Researcher: The site's only proline sits in a loop just past a helix end, on a DsrE/DsrF/DsrH-like protein from Actinomycetota. The binder is a nanobody, numbered sequentially along its chain.

The target is: MPRKHLVFFTAADPRTDPGPTWSAYHFAEVAARAGLDAEVRLAGDAVRVAQPDGIADDDRGKELRAKVEAAAGGPFLVSL

The starting nanobody is: EVQLVESGGGLVQAGGSLRLSCVASGITLANNKLAWYRQPPGNERDWVATIYRENTYYADSVKGRFTVSRDNAKNTLYLQMNSLEPEDTATYYCWDITARIWGQGTLVTVSS

Modeller: That proline is the target's Pro75. Every structure and binding effect here is computed, and none is measured. Each mutant is built on the best design so far and compared with it.

Researcher: In the binder's CDR3, Ile97 rests against the target's Pro75, Phe76 and Leu77. What does Ile97 to Ser do?

Modeller: It is predicted to weaken binding greatly, and no reliable pose emerges. Serine is probably too small and polar to cover that hydrophobic patch.

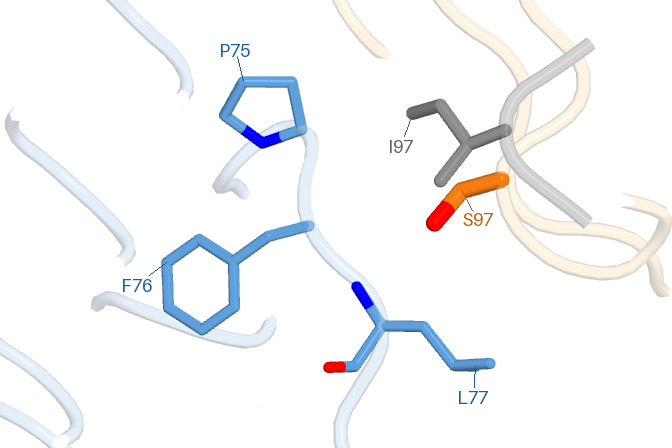
Ile97 to Ser beside the target's Pro75, Phe76 and Leu77, with the old side chain gray, the new one orange and target residues blue. These views use one predicted model apiece and draw its polar contacts as dashes; only those that persist from model to model count as bonds in the text.

Researcher: And Ile97 to Arg, against the same patch?

Modeller: That is expected to hurt badly, again leaving the placement uncertain. Length apparently cannot replace a compact, nonpolar shape.

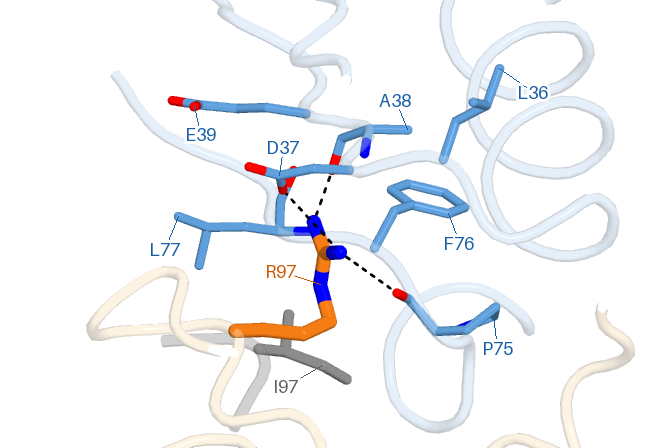
Ile97 to Arg, with target residues including Asp37, Pro75, Phe76 and Leu77.

Researcher: Next door, the binder's Thr98 just grazes the target's Leu77. What about Thr98 to Asn?

Modeller: The predicted effect is positive, so Asn98 is carried forward. It lies more closely against Leu77, though that small change may not explain the gain.

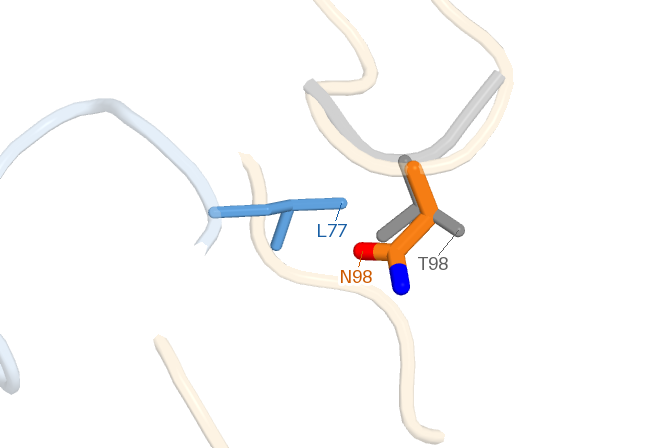
Thr98 to Asn beside the target's Leu77.

Researcher: In CDR2, Tyr57 leans on the target's Ala72 and Gly73. How does Tyr57 to Arg fare?

Modeller: It is expected to enhance affinity and joins the best design so far. Arg57 forms a salt bridge with the target's Glu29, hydrogen-bonds to the Ala70 backbone and lies along Gly73 and Gly74. Those polar contacts likely outweigh the like charge of the target's nearby Arg33.

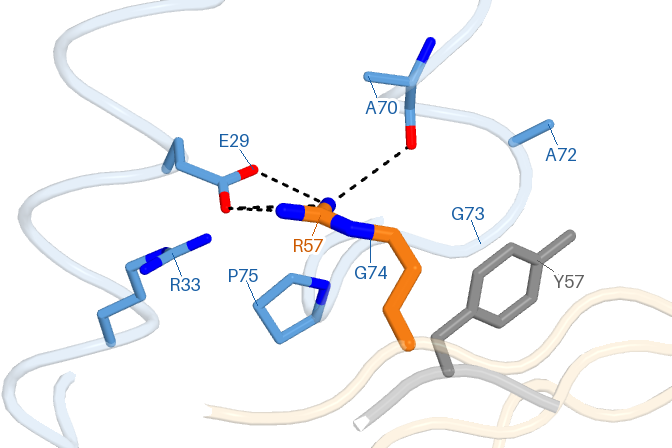
Tyr57 to Arg among the target's Glu29, Arg33, Ala70, Gly73 and Gly74.

Researcher: Tyr52, also in CDR2, only brushes the target's Ala72. What happens with Tyr52 to Phe?

Modeller: The swap is predicted to be neutral, so tyrosine stays. Phenylalanine makes the same faint contact, suggesting the hydroxyl contributes little.

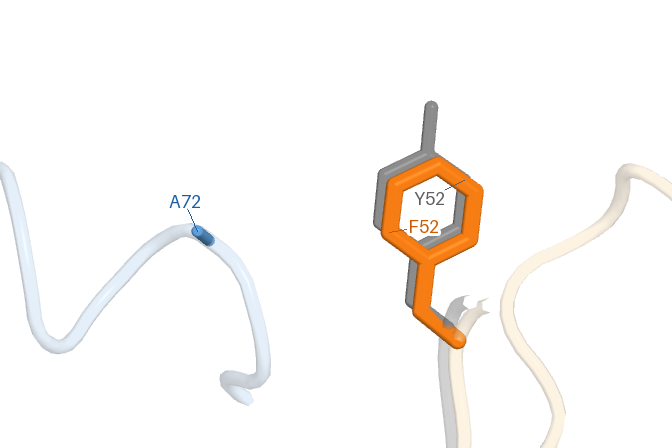
Tyr52 to Phe beside the target's Ala72.

Researcher: Back at the target's Pro75, Phe76 and Leu77, what about Ile97 to Val?

Modeller: Affinity is expected to hold steady, and isoleucine is retained. Valine covers the same residues. Unlike serine or arginine, it keeps the branched hydrocarbon this patch seems to need.

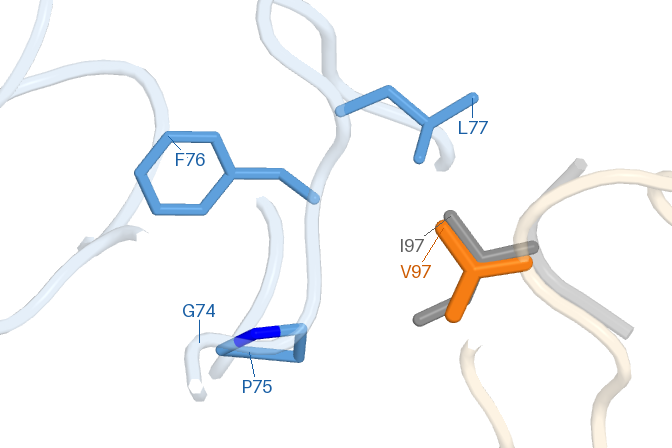
Ile97 to Val with the target's Gly74, Pro75, Phe76 and Leu77.

Researcher: In the best design so far, Asn98 only skims the target's Leu77. And Asn98 to Val?

Modeller: It is predicted to be strongly deleterious. The binder shifts position, leaving Val98 in faint contact with the target's Val78. A branched, nonpolar residue may suit this part of CDR3 poorly, but the contacts don't settle why.

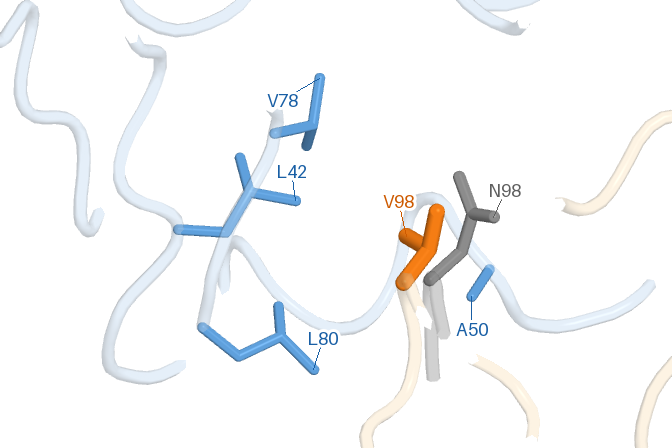
Asn98 to Val, with the designs superimposed and the target's Leu42, Ala50, Val78 and Leu80 drawn.

Researcher: What about Tyr52 to Trp, where the old ring hardly reaches the target's Ala72?

Modeller: The predicted effect is negligible, and the swap is not kept. Tryptophan sits more fully against Ala72, but this peripheral position seems indifferent to which aromatic ring it holds.

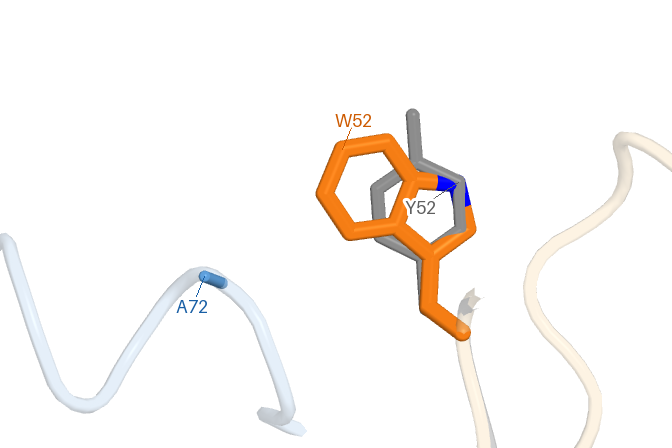
Tyr52 to Trp beside the target's Ala72.

Researcher: Arg57 pairs with the target's Glu29, bonds to the Ala70 backbone and lines Gly73 and Gly74. What does Arg57 to Leu do?

Modeller: It is expected to reduce affinity. Leucine keeps only the Gly73 contact. Like the original tyrosine, it offers Glu29 no positive charge, which probably explains why both trail arginine.

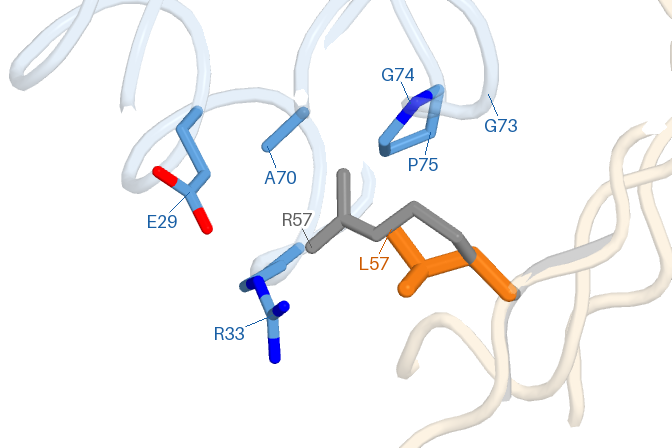
Arg57 to Leu among the target's Glu29, Arg33, Ala70, Gly73 and Gly74.

Researcher: Thr50 in CDR2 lies against the target's Gly73 and Gly74. How about Thr50 to Ser?

Modeller: The predicted effect is sharply negative, with no dependable pose. Only a methyl group is removed, but it may fill space beside the glycines, which have no side chains to offer.

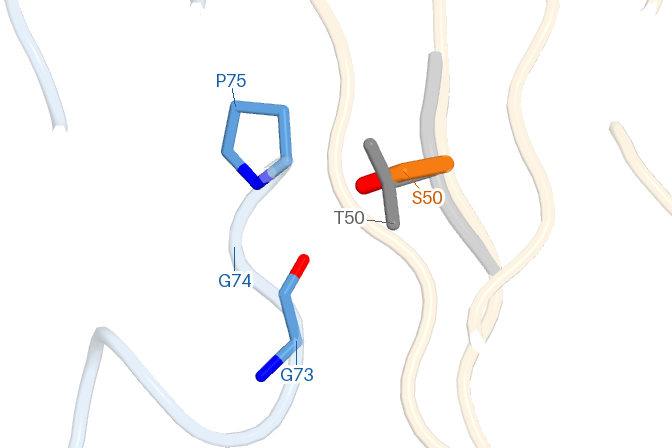
Thr50 to Ser, with the designs superimposed by the target's Gly73, Gly74 and Pro75.

Researcher: Arg100 in CDR3 touches the target's His5 and forms a salt bridge with Asp37. What about Arg100 to Asn?

Modeller: That is predicted to weaken binding. Asparagine scarcely reaches Asp37 and loses His5, so both length and charge probably matter.

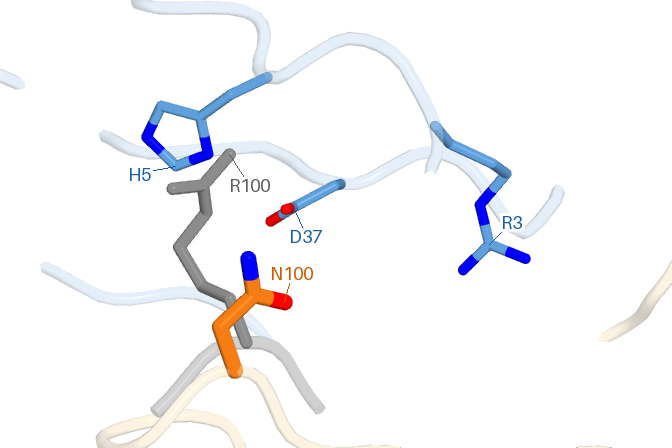
Arg100 to Asn with the target's Arg3, His5 and Asp37.

Researcher: The binder's Lys33, in CDR1, hydrogen-bonds to the target backbone at Ala71, Gly74 and Phe76, and contacts Gly73 and Leu77. What does Lys33 to Val do?

Modeller: It is expected to reduce affinity drastically, and no convincing complex forms. Lysine's ammonium group likely caps the helix end, where carbonyl oxygens lack partners. Valine's side chain cannot bond to them.

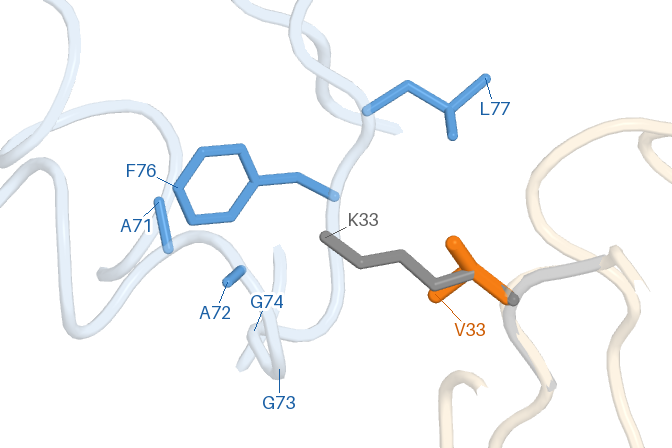
Lys33 to Val, with the designs superimposed near the target's Ala71, Gly74 and Phe76.

Researcher: Asn55 in CDR2 sits against the target's Gly73. And Asn55 to Lys?

Modeller: Binding is predicted to stay about level, so asparagine remains. Lysine touches the target's Ala72 instead, and its charge finds no acidic partner, which may be why it adds nothing.

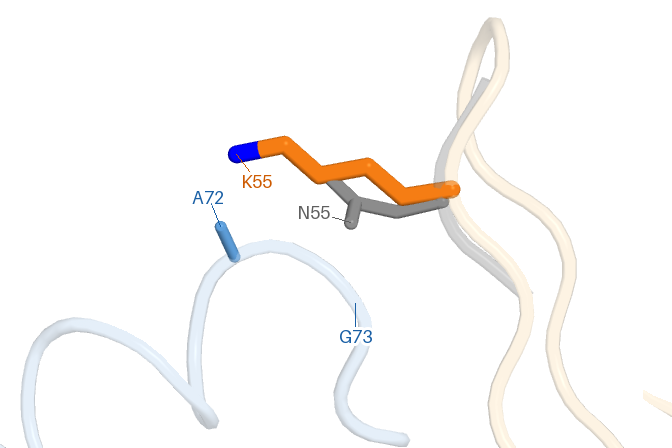
Asn55 to Lys beside the target's Ala72 and Gly73.

Researcher: What about Lys33 to Tyr, at those backbone bonds to the target's Ala71, Gly74 and Phe76?

Modeller: The swap is predicted to be severely deleterious, without a trustworthy pose. Tyrosine can donate a hydrogen bond, but a hydroxyl on a rigid ring presumably cannot stand in for a flexible, charged tip.

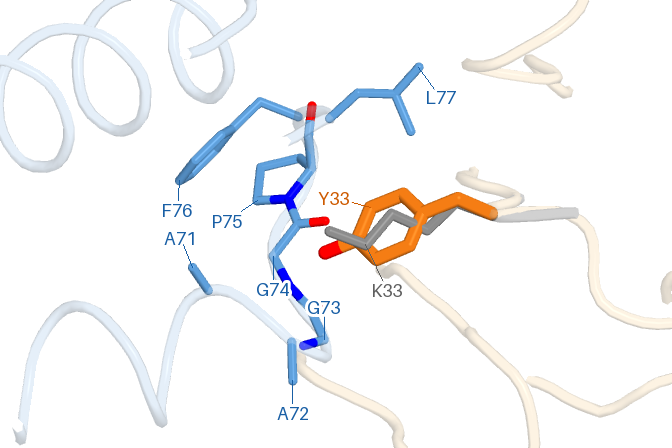
Lys33 to Tyr, with the designs superimposed near the target's Ala71, Gly74, Pro75 and Phe76.

Researcher: And Arg100 to Ser, where arginine meets the target's His5 and Asp37?

Modeller: It is expected to hurt a great deal. Serine hydrogen-bonds to Asp37 but loses the salt bridge and His5, again suggesting a need for reach and charge. The contacts don't explain why it fares worse than asparagine.

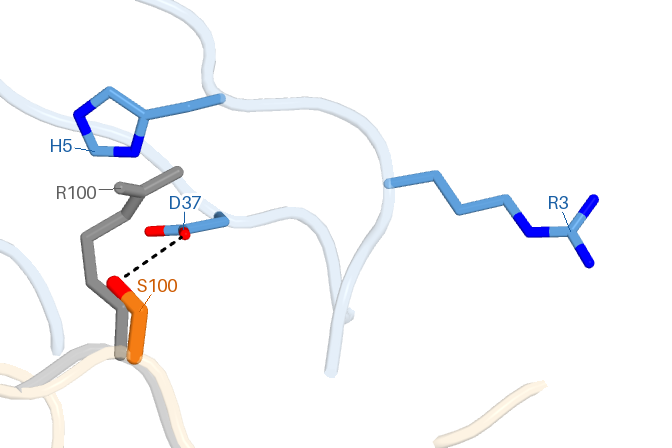
Arg100 to Ser with the target's Arg3, His5 and Asp37.

Researcher: What does Lys33 to Gly do, given lysine's bonds to the target's backbone around Gly74?

Modeller: The predicted effect is heavily negative, and the pose is unresolved. Glycine has no side chain to clash, so the missing lysine bonds are the likely problem it shares with valine and tyrosine.

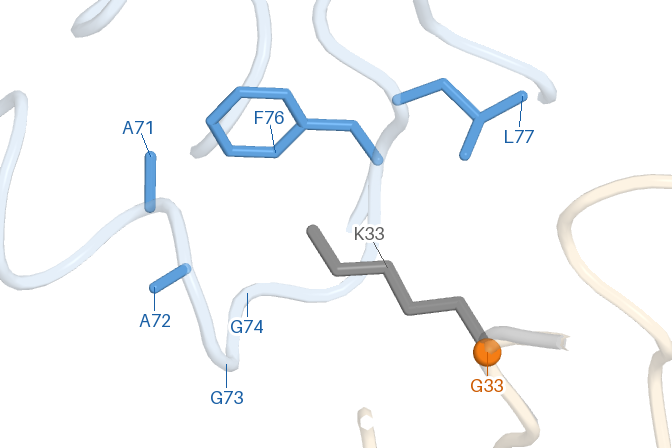
Lys33 to Gly, with the designs superimposed near the target's Ala71, Gly74 and Phe76.

Researcher: Trp95 in CDR3 rests on the target's Asp37. How does Trp95 to Lys fare?

Modeller: It is predicted to strengthen binding and is carried forward. Lys95 forms a salt bridge with Asp37, probably a better match for a carboxylate than an aromatic ring. The binder's Trp102 also gains contact with the target's Gly35, while Ile97 loses Phe76.

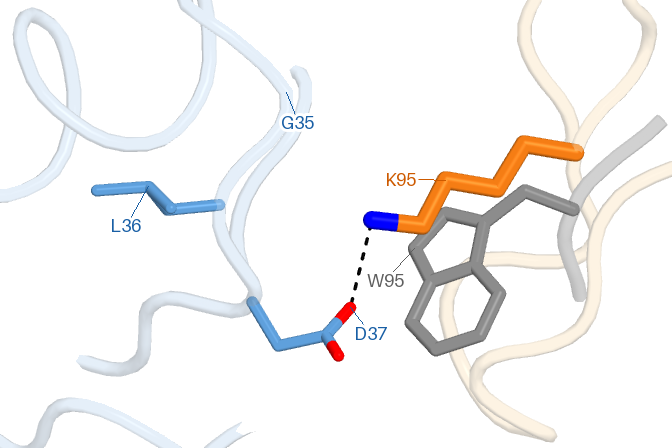
Trp95 to Lys with the target's Gly35, Leu36 and Asp37.

Researcher: Asn98 still makes only light contact with the target's Leu77. What about Asn98 to Ser?

Modeller: No real change in affinity is expected, so Asn98 stays. Serine touches Leu77 just as lightly. Both lack the branch next to the backbone that threonine and valine have, so the preference may concern the loop's own shape.

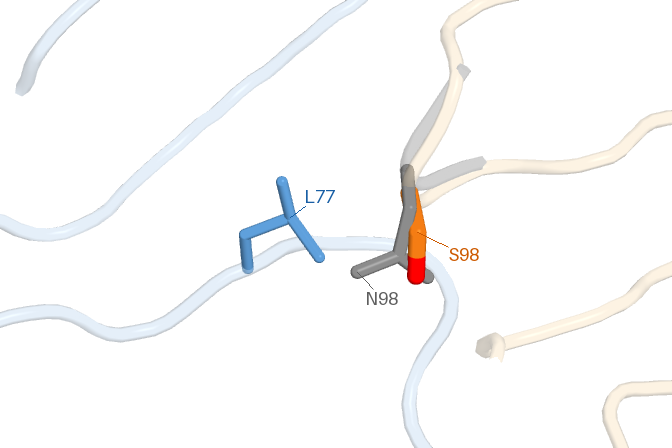
Asn98 to Ser beside the target's Leu77.

Researcher: Which design comes out best overall?

Modeller: The one combining Thr98 to Asn, Tyr57 to Arg and Trp95 to Lys. It is predicted to bind far more strongly than the start, with a confidently modelled interface.

Its sequence is: EVQLVESGGGLVQAGGSLRLSCVASGITLANNKLAWYRQPPGNERDWVATIYRENTRYADSVKGRFTVSRDNAKNTLYLQMNSLEPEDTATYYCKDINARIWGQGTLVTVSS

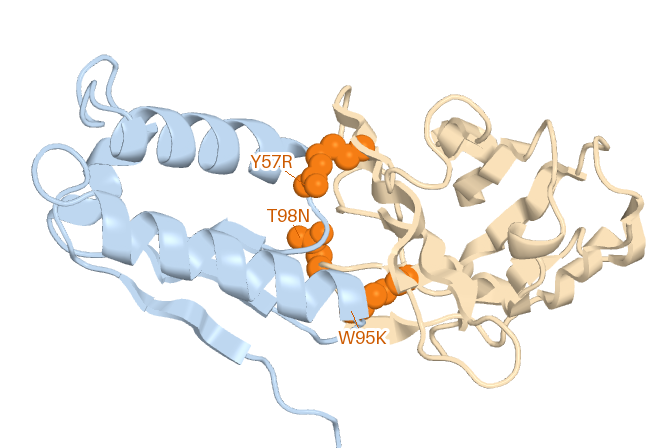
The whole final complex, with the target pale blue, the binder pale orange and side chains that differ from the start as orange spheres.

Researcher: So what does this target want from a binder?

Modeller: The predictions favor positive charges with specific partners. Binder Lys33 meets the target backbone at Ala71, Gly74 and Phe76, Arg57 pairs with Glu29, and Lys95 pairs with Asp37. Arg100 also lies against Asp37 and hydrogen-bonds to His5. Framework Tyr37 and Trp47 bond to the target backbone at Ala32 and Arg33, though neither is varied here.

They also favor close-fitting side chains: isoleucine or valine at binder position 97 over the target's Pro75 and Leu77, and threonine at 50 against Gly73 and Gly74. Position 98 suits asparagine or serine, while 52 accepts different aromatics and 55 tolerates lysine. They argue against replacing Lys33, shortening Arg100, trimming Thr50, removing the charge at 57, and placing a polar or charged residue at 97 or valine at 98.